Designing an antibody Fv against endoribonuclease L-PSP

Our target is endoribonuclease L-PSP from Actinomycetota: MIEHFAPDPDASYSPAVRAGGWLFISGQASTDPETGAFIPGTFEEEFMRSVENLRRVLAQAGGREDQIVKIAAFVRDEASLPRYNELYRETFKHPRPARTTSSMGFDFLQVELECVAYVGDDEVPVSET

Our starting Fv, numbered sequentially along each chain, is: VH: QVQLVQSGAEVAKPGTSVKLSCKASGYTSTKSGMQWVKQRPGQGLEWIGTIYIVNGKTGYAQKFQGKATLTADKSSKTVYMHLSSLASEDSAVYYCARIIWDHHTMKAYWGQGTSVTVSS VL: DIVMTQSHLSMSTSLGDPVSITCKASQDVYNMLAWYQQKPGQSPRRLIYSASTRDIGVPDRFTGSGAGTDFTFTISSVQAEDLAVYYCQQLLGDKSTFGGGTKLEIK

Computed backbone of the complex, before any changes:
């Protein structure tokens, strides 16, 4: 069973897709959740807003943060990788998911995160933990 | 295809007001912003303000506070600009432009412009 | 409001030559800057957004660079169809501002 969580039919992508017991969350960046507009800032500000958006889309799709099994991130500037690691450690609790971090040349955003969650074979979203 | 269609030319007397419209055709994200831009003959571009259709949030250039008022109709995907207390310096072409964010890119679409002439 | 300054009202160049147009912001606008081209009687056309990202269909002779407060727009080899007025626009937050424009002329 494949289910797309795509509330905007004009968007070029689905924010979340469920396939069997797996939930795939699209890359999230420092955007305004109501308007979609990019909100620039310091690296920390963009990181935290990206995480907030990741959490929001995950929850809207029926997932919980403790069900995340994989986080992938894309960081524009190699010089920001040490700071990314510090923020990551402060933000994601044990047990931590599998992790990939890459440095890529985005033009205007500093960091983007995506995740995969295992929500099980239960077709009904579970209550908050 | 996204197209922006602006209302027709206006001729108005000093001290009156005018209401311009800009309608988006085609299906577009509700998270777009609609900006208004003024250009007097032989002059540069001036940003007036932006309105977001999704929540009605606006931002205005300080120069246009009290002069321009932006409103939106979500169901028709139309935005309006009301210009008050018209004077000769308000004679200009007024453009609307739409900004659409699509994940990693920003698209911009411009209307054809509406001419406003203020004459006695 | 953030003031955007283009120091030259006009610039003259020869066909095939490079030209650079500058734009300075009164405060940090990060990379939230666009470049527009406007030909007589036409609506503005965006060429560059996010300081350096070229719009689809824009020839690669048009480039943008800079961040923060200082921005440059370059045409590597000017062609006859490039005669226009060029504007920068900052897009930081809920307000925006255009520069005064720079008219490109052929000698």
């Amino acid at each position: 069973m494949i289910e797309h969580f795509a509330p905007d039919p004009d968007a070029s992508y689905s924010p979340a897709v469920r396939a069997g017991g797996w939930l795939f969350i699209s890359g999230q960046a420092s955007t305004d959740p109501e308007t979609g507009a990019f909100i620039p800032g310091t690296f920390e500000e963009e990181f935290m807003r990206s995480v907030e958006n990741l959490r929001r889309v995950l929850a809207q799709a029926g997932g919980r943060e403790d069900q995340i099994v994989k986080i992938a991130a894309f960081v524009r500037d190699e010089a920001s990788l040490p700071r990314y690691n510090e923020l990551y450690r402060e933000t994601f609790k044990h047990p931590r998911p599998a992790r990939t971090t890459s440095s890529m040349g985005f033009d205007f955003l500093q960091v983007e995160l995506e995740c995969v969650a295992y929500v099980g074979d239960d077709e009904v979203p579970v209550s908050e933990t | 295809q996204v197209q922006l269609v602006q209302s027709g030319a206006e001729v108005a007397k000093p001290g009156t007001s005018v209401k311009l419209s800009c309608k988006a055709s085609g299906y577009t994200s509700t998270k777009s912003g609609m900006q208004w831009v003024k250009q007097r003959p032989g002059q540069g571009l001036e940003w007036i303000g932006t309105i977001y259709i999704v929540n009605g949030k606006t931002g205005y250039a300080q120069k246009f506070q009290g002069k321009a008022t932006l409103t939106a109709d979500k169901s028709s995907k139309t935005v309006y600009m009301h210009l008050s207390s018209l004077a000769s310096e308000d004679s200009a072409v007024y453009y609307c432009a739409r900004i659409i964010w699509d994940h990693h890119t920003m698209k911009a679409y411009w209307g054809q412009g509406t001419s406003v002439t203020v004459s006695s | 409001d953030i003031v955007m300054t283009q120091s030259h009202l006009s610039m003259s160049t020869s066909l095939g030559d490079p030209v650079s147009i500058t734009c300075k912001a009164s405060q940090d606008v990060y990379n939230m800057l666009a470049w527009y081209q406007q030909k007589p009687g036409q609506s503005p056309r965006r060429l560059i957004y996010s300081a350096s990202t070229r719009d689809i269909g824009v020839p690669d002779r048009f480039t943008g660079s800079g961040a923060g407060t200082d921005f440059t727009f370059t045409i590597s080899s000017v062609q006859a169809e490039d005669l226009a007025v060029y504007y920068c626009q900052q897009l930081l937050g809920d307000k925006s501002t255009f520069g005064g424009g720079t008219k490109l002329e052929i000698k």

Nothing here has been measured at the bench; the structures and the effects on binding are all computed predictions.

Step 1. After heavy-chain K31→D and W101→G and light-chain Y30→F, the predicted affinity is far lower than that of the parent, our best design so far. In the parent, heavy-chain K31 lies against target E34 and T35, W101 in CDR-H3 covers target G36, A37, F38 and F108, and light-chain Y30 rests on target P40 and G41. The variant cannot be placed reliably, so we can only infer a cause: glycine removes a broad ring, and aspartate brings a negative charge near the target's E34.

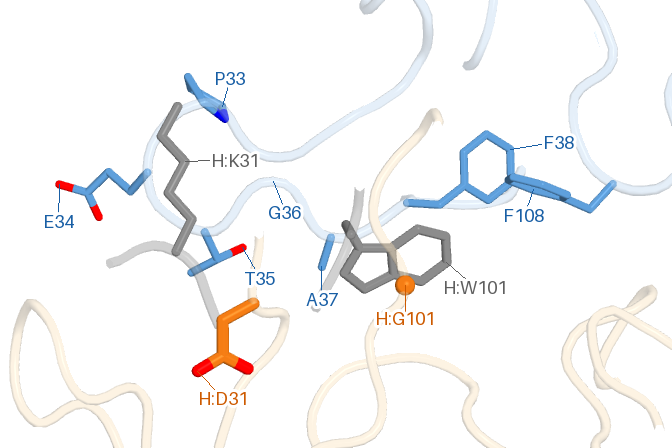
Heavy-chain K31→D and W101→G are laid onto the parent's pose near target E34, T35, G36 and F38, with old side chains gray, new ones orange and target residues blue. Throughout, dashed lines are the polar contacts of just the one model drawn; only those that persist from model to model count as bonds in the text.

Step 2. With heavy-chain V54→K and light-chain Y30→P, the binder is expected to bind less tightly. The parent's valine, in CDR-H2, only grazes target E34 and T35, while its tyrosine, in CDR-L1, covers target P40 and G41. Lysine might suit the nearby glutamate, but we have no dependable structure to check. Proline removes the aromatic ring and restricts the backbone, which may outweigh any gain.

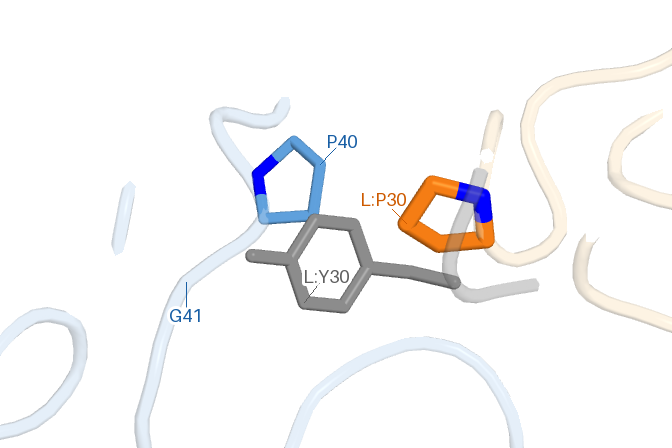
Light-chain Y30→P is shown beside target P40 and G41.

Step 3. So here's the deal with heavy-chain Y27→F and H104→Y plus light-chain S52→G: the variant is predicted to bind worse. In CDR-H3, H104 packs against target F106 and E112 and hydrogen-bonds to that glutamate. Tyrosine lies against target Y13 and F106 and loses the bond, a plausible cost. Heavy-chain F27 hardly reaches target D10, where the tyrosine packed, and light-chain G52 gives up a faint contact with target D107. New packing by heavy-chain S29 and H103 apparently fails to compensate.

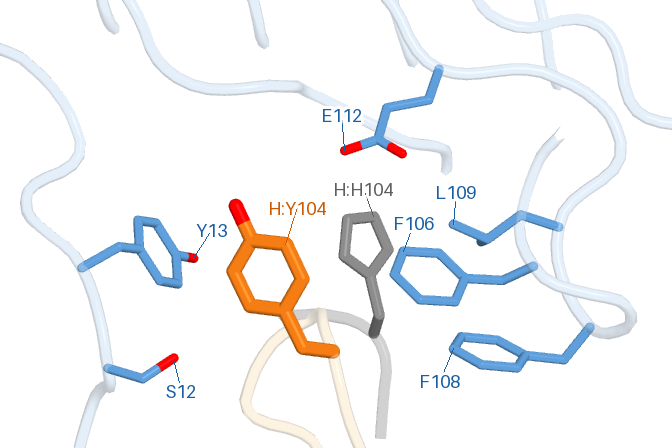
Heavy-chain H104→Y is shown among target Y13, F106, F108 and E112.

Step 4. For heavy-chain S32→D and W101→Q with light-chain M32→V, predicted binding deteriorates relative to the parent. There, the serine brushes target T35, the tryptophan spans target G36 to F38 and F108, and the methionine meets target P40. How the variant sits is uncertain, but a polar glutamine and a shorter valine probably cover these largely nonpolar patches less well.

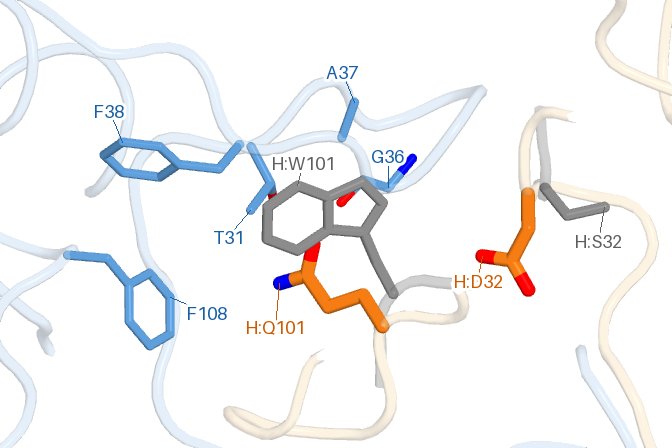
Heavy-chain W101→Q and S32→D are shown near target T31, G36, A37 and F38.

Step 5. After heavy-chain K31→Y and Y52→S and light-chain Y30→S, the computed affinity is much lower. In the parent, both heavy-chain residues lean on target T35, and the light-chain tyrosine on target P40 and G41. No convincing arrangement emerges for the variant. Trading two contacting rings for serines likely strips packing from both chains, and a new tyrosine elsewhere need not replace it.

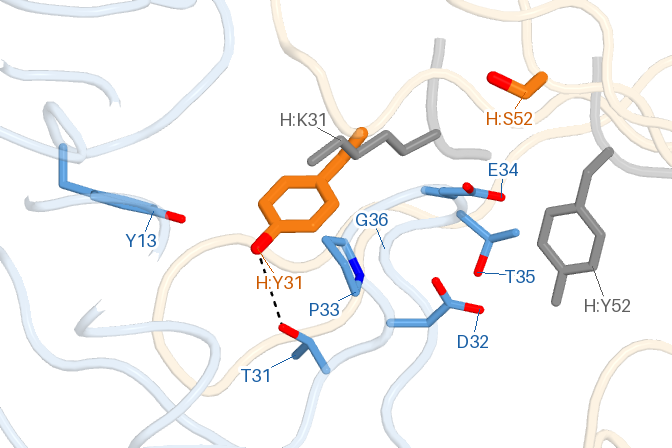
Heavy-chain K31→Y and Y52→S are shown with target Y13 and the stretch from T31 to G36.

Step 6. With heavy-chain T30→G and light-chain S50→K, we expect the binder to bind far less tightly. The parent's T30, in CDR-H1, has no lasting target contact, while its S50, in CDR-L2, sits against target F108. A long, charged lysine may fit poorly beside that ring, and glycine may loosen CDR-H1. Without a trustworthy model of this complex, both remain guesses.

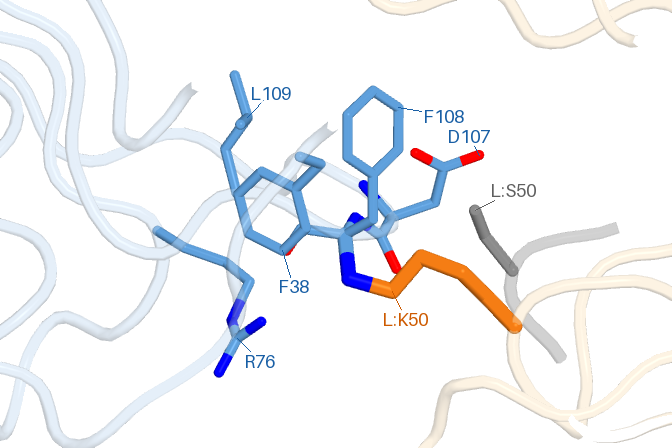
Light-chain S50→K is shown near target R76, D107 and F108.

Step 7. Here's the deal with heavy-chain K31→S and D102→N plus light-chain S50→N: predicted binding is far worse. The parent's D102, in CDR-H3, hydrogen-bonds to both the backbone and the side chain of target S12. Asparagine has a similar shape, but drops the charge and turns an acceptor into a donor. The other changes could disturb packing on target E34, T35 and F108. The variant's position is unresolved, and we cannot divide the blame.

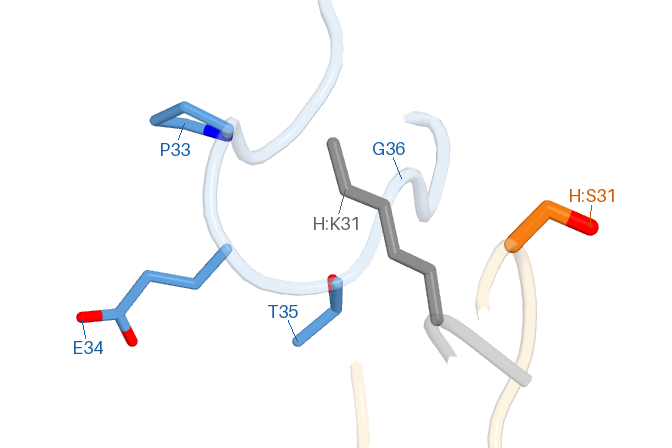
Heavy-chain K31→S is shown beside target P33, E34, T35 and G36.

Step 8. For light-chain N31→F and S52→K, predicted binding improves greatly over the parent. In CDR-L1, N31 touches target F108 and hydrogen-bonds to the backbone of target D107; phenylalanine gives up that bond and packs against both residues. In CDR-L2, lysine turns serine's glancing contact with target D107 into a salt bridge. Elsewhere, heavy-chain T28 gains a hydrogen bond to target D10, and heavy-chain D102 settles against target A11 and S12. Heavy-chain W101 leaves target F108, and light-chain T53 loses its bond to target D107. A ring beside a ring and a base beside an acid both make sense, though neither is tested alone. This becomes the parent.

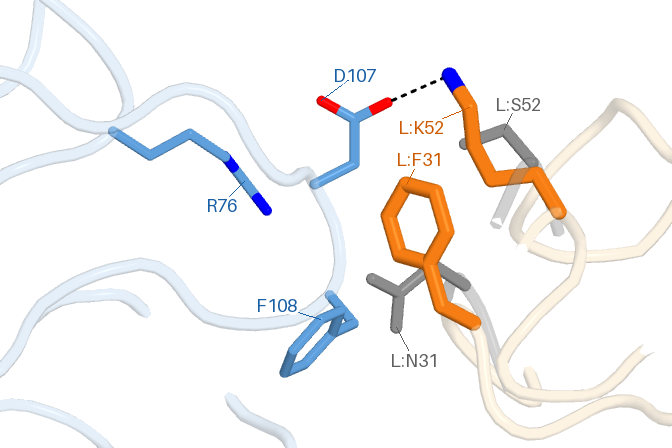
Light-chain N31→F and S52→K are shown with target R76, D107 and F108.

Step 9. After heavy-chain G33→L and W101→F and light-chain S96→G, the modelled affinity is higher. Phenylalanine keeps the tryptophan's remaining contacts, with target G36 and A37, so a smaller ring seems sufficient. Neither of the other positions steadily touches the target, before or after. Meanwhile, heavy-chain Y27 and V54 gain packing on target D10 and T35 respectively, and heavy-chain K31 hydrogen-bonds to the backbone of target P33. Perhaps the loops seat better, but we cannot say which change is responsible. All three go into the new parent.

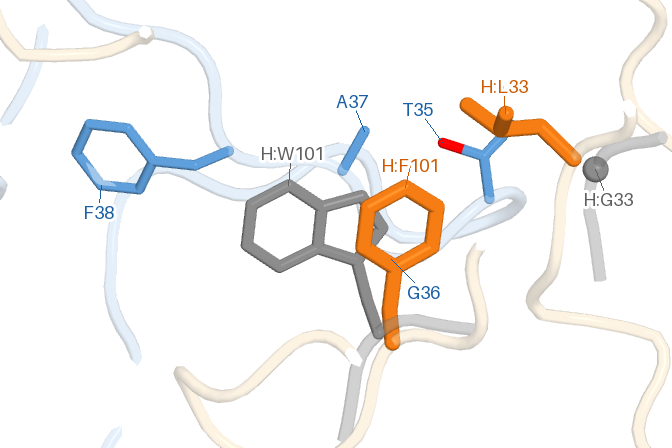
Heavy-chain W101→F and G33→L are shown near target T35, G36, A37 and F38.

Step 10. With heavy-chain F101→Y and light-chain L92→F, the binder is expected to bind much less tightly. The tyrosine still meets target G36 and A37, and the CDR-L3 phenylalanine meets target P40 as leucine does, so the local contacts don't explain the drop. Farther off, heavy-chain D102 and H104 lose packing on target A11 and F108 respectively. Light-chain F31 slips off target D107, although light-chain T53 regains its bond there. The extra bulk may shift the whole fit, and we keep the parent.

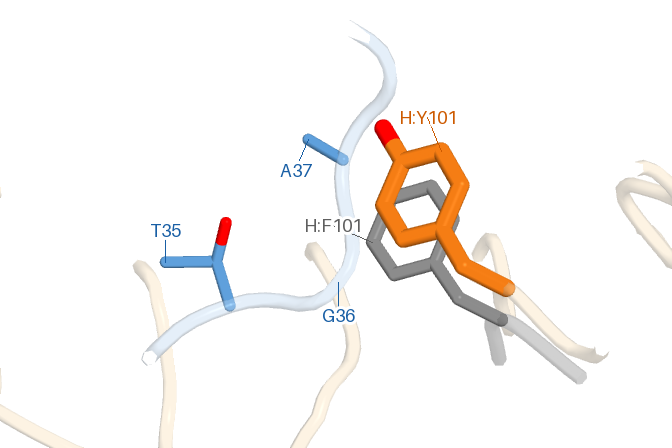
Heavy-chain F101→Y is shown beside target T35, G36 and A37.

Step 11. So here's the deal with heavy-chain S32→D and V54→L plus light-chain K52→I: the variant is modelled to bind far worse. Isoleucine still touches target D107 but cannot form lysine's salt bridge. Both altered heavy-chain residues lose touch with the target's E34–T35 loop. Heavy-chain K31 also loses its bond to target P33, and heavy-chain N55 its packing on target E34. The salt bridge probably matters, but so may that loosened loop.

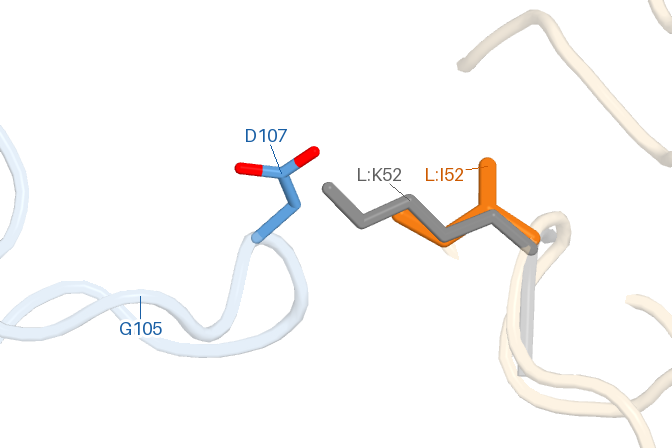
Light-chain K52→I is shown with target G105 and D107.

Step 12. For heavy-chain Y27→F and D102→H, computed binding deteriorates sharply relative to the parent. Histidine lies against target D10 and A11, but aspartate's hydrogen bonds to target S12 are gone. Phenylalanine again only skims target D10. Together with the asparagine in step 7, this suggests that the target's S12 favors a compact carboxylate partner, although each replacement comes with other changes.

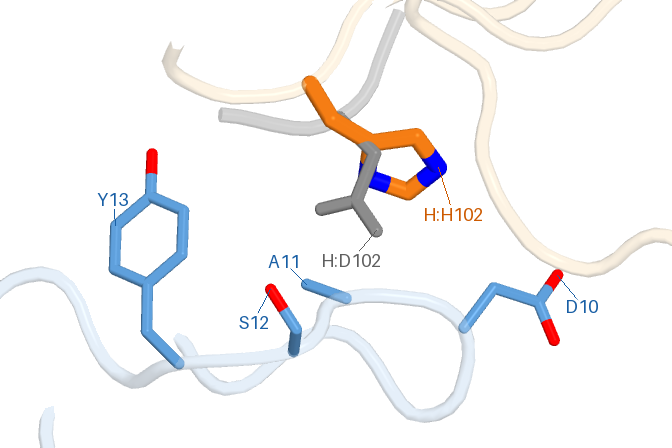
Heavy-chain D102→H is shown beside target D10, A11, S12 and Y13.

Step 13. After heavy-chain K31→R and light-chain F31→N and T53→N, the predicted affinity is lower. Arginine reproduces lysine's contacts with target P33 and T35, yet nearby heavy-chain T28 and S29 lose their hydrogen bonds to target D10. Light-chain N31 keeps target F108 but lets go of D107, and light-chain N53 merely brushes that pair, where threonine has no steady contact. Either loss could account for the decline.

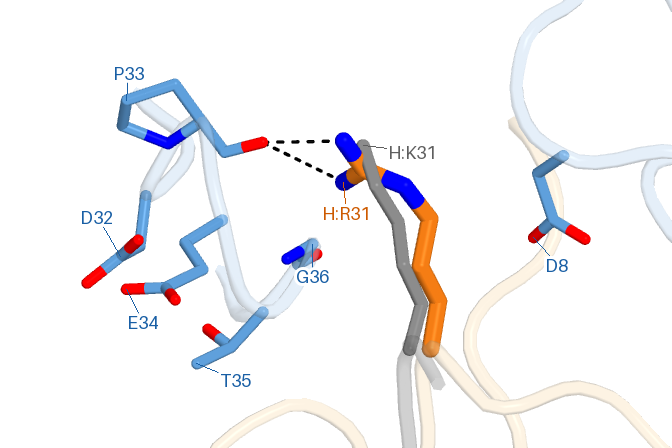
Heavy-chain K31→R is shown near target D8, P33, E34 and T35.

Step 14. With heavy-chain Y27→I and light-chain F31→Y, the binder is expected to bind about as tightly as the parent. Isoleucine preserves the packing against target D10, and tyrosine the packing against target D107 and F108. Unless opposing effects cancel, the first site needs no ring and the second tolerates a hydroxyl. We stay with the parent.

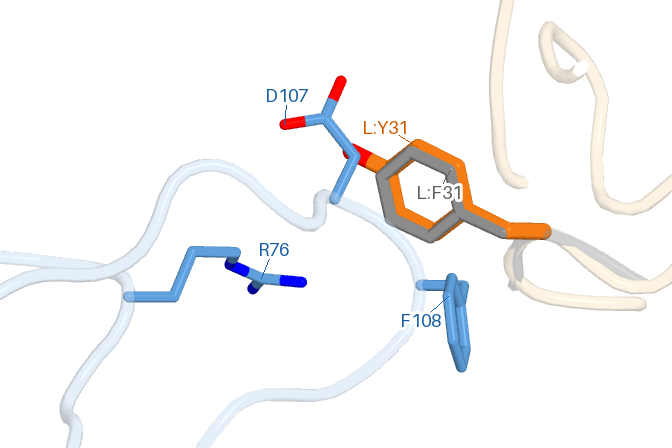
Light-chain F31→Y is shown with target R76, D107 and F108.

Step 15. Here's the deal with heavy-chain T28→K and light-chain Y30→L: the prediction is weaker binding. You might expect lysine to suit target D10, but it keeps only the backbone hydrogen bond, losing the one from threonine's side chain and forming no salt bridge. Leucine holds target P40 but misses G41, and light-chain M32 and L92 both come away from that proline. The tyrosine may help organize this whole patch.

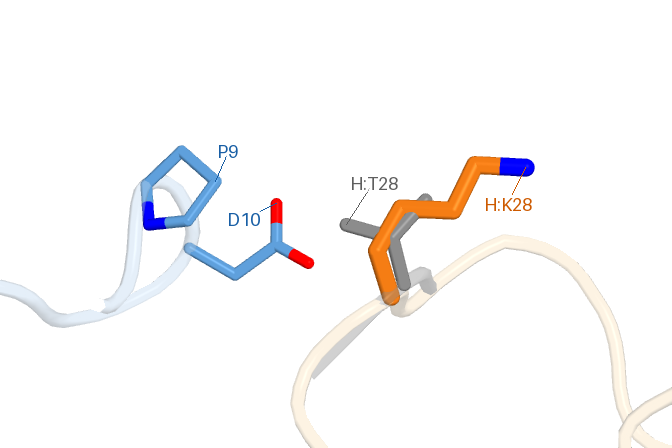
Heavy-chain T28→K is shown beside target P9 and D10.

The best design overall comes from step 9, and carries heavy-chain G33→L and W101→F with light-chain N31→F, S52→K and S96→G. Its interface is modelled with confidence, and it is predicted to bind far better than the starting Fv.

Its sequence is: VH: QVQLVQSGAEVAKPGTSVKLSCKASGYTSTKSLMQWVKQRPGQGLEWIGTIYIVNGKTGYAQKFQGKATLTADKSSKTVYMHLSSLASEDSAVYYCARIIFDHHTMKAYWGQGTSVTVSS VL: DIVMTQSHLSMSTSLGDPVSITCKASQDVYFMLAWYQQKPGQSPRRLIYSAKTRDIGVPDRFTGSGAGTDFTFTISSVQAEDLAVYYCQQLLGDKGTFGGGTKLEIK

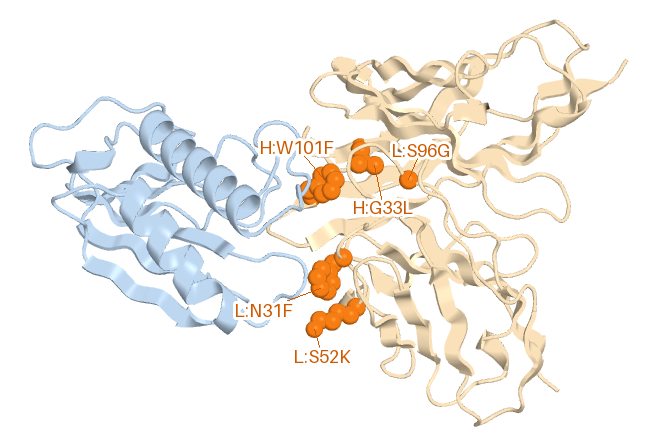
The whole final complex shows the target in pale blue and the binder in pale orange, with side chains that differ from the start as orange spheres.

So what does this target want? Every step bundles changes, so preferences at single positions are inferences. On the light chain, the predictions favor phenylalanine or tyrosine at 31 against target D107 and F108, lysine at 52 to pair with that aspartate, and a small serine at 50. They also favor keeping light-chain Y30, M32 and L92 gathered around target P40.

On the heavy chain, they favor phenylalanine at 101 over target G36 and A37, aspartate at 102 bonding to target S12, and histidine at 104 bonding to target E112. The small hydroxyl-bearing heavy-chain T28 and S29 suit target D10 and D8, while heavy-chain K31, Y52, V54 and N55 hold target P33 to T35 through packing and hydrogen bonds.

The predictions argue against removing the ring at heavy-chain 101, replacing light-chain Y30, enlarging heavy-chain F101 and light-chain L92 together, or putting aspartate at heavy-chain 31 or 32, near the target's E34 loop. Nor do they reward lysine simply for being near an acid: the one favored design that adds it is the one where it is modelled in a salt bridge.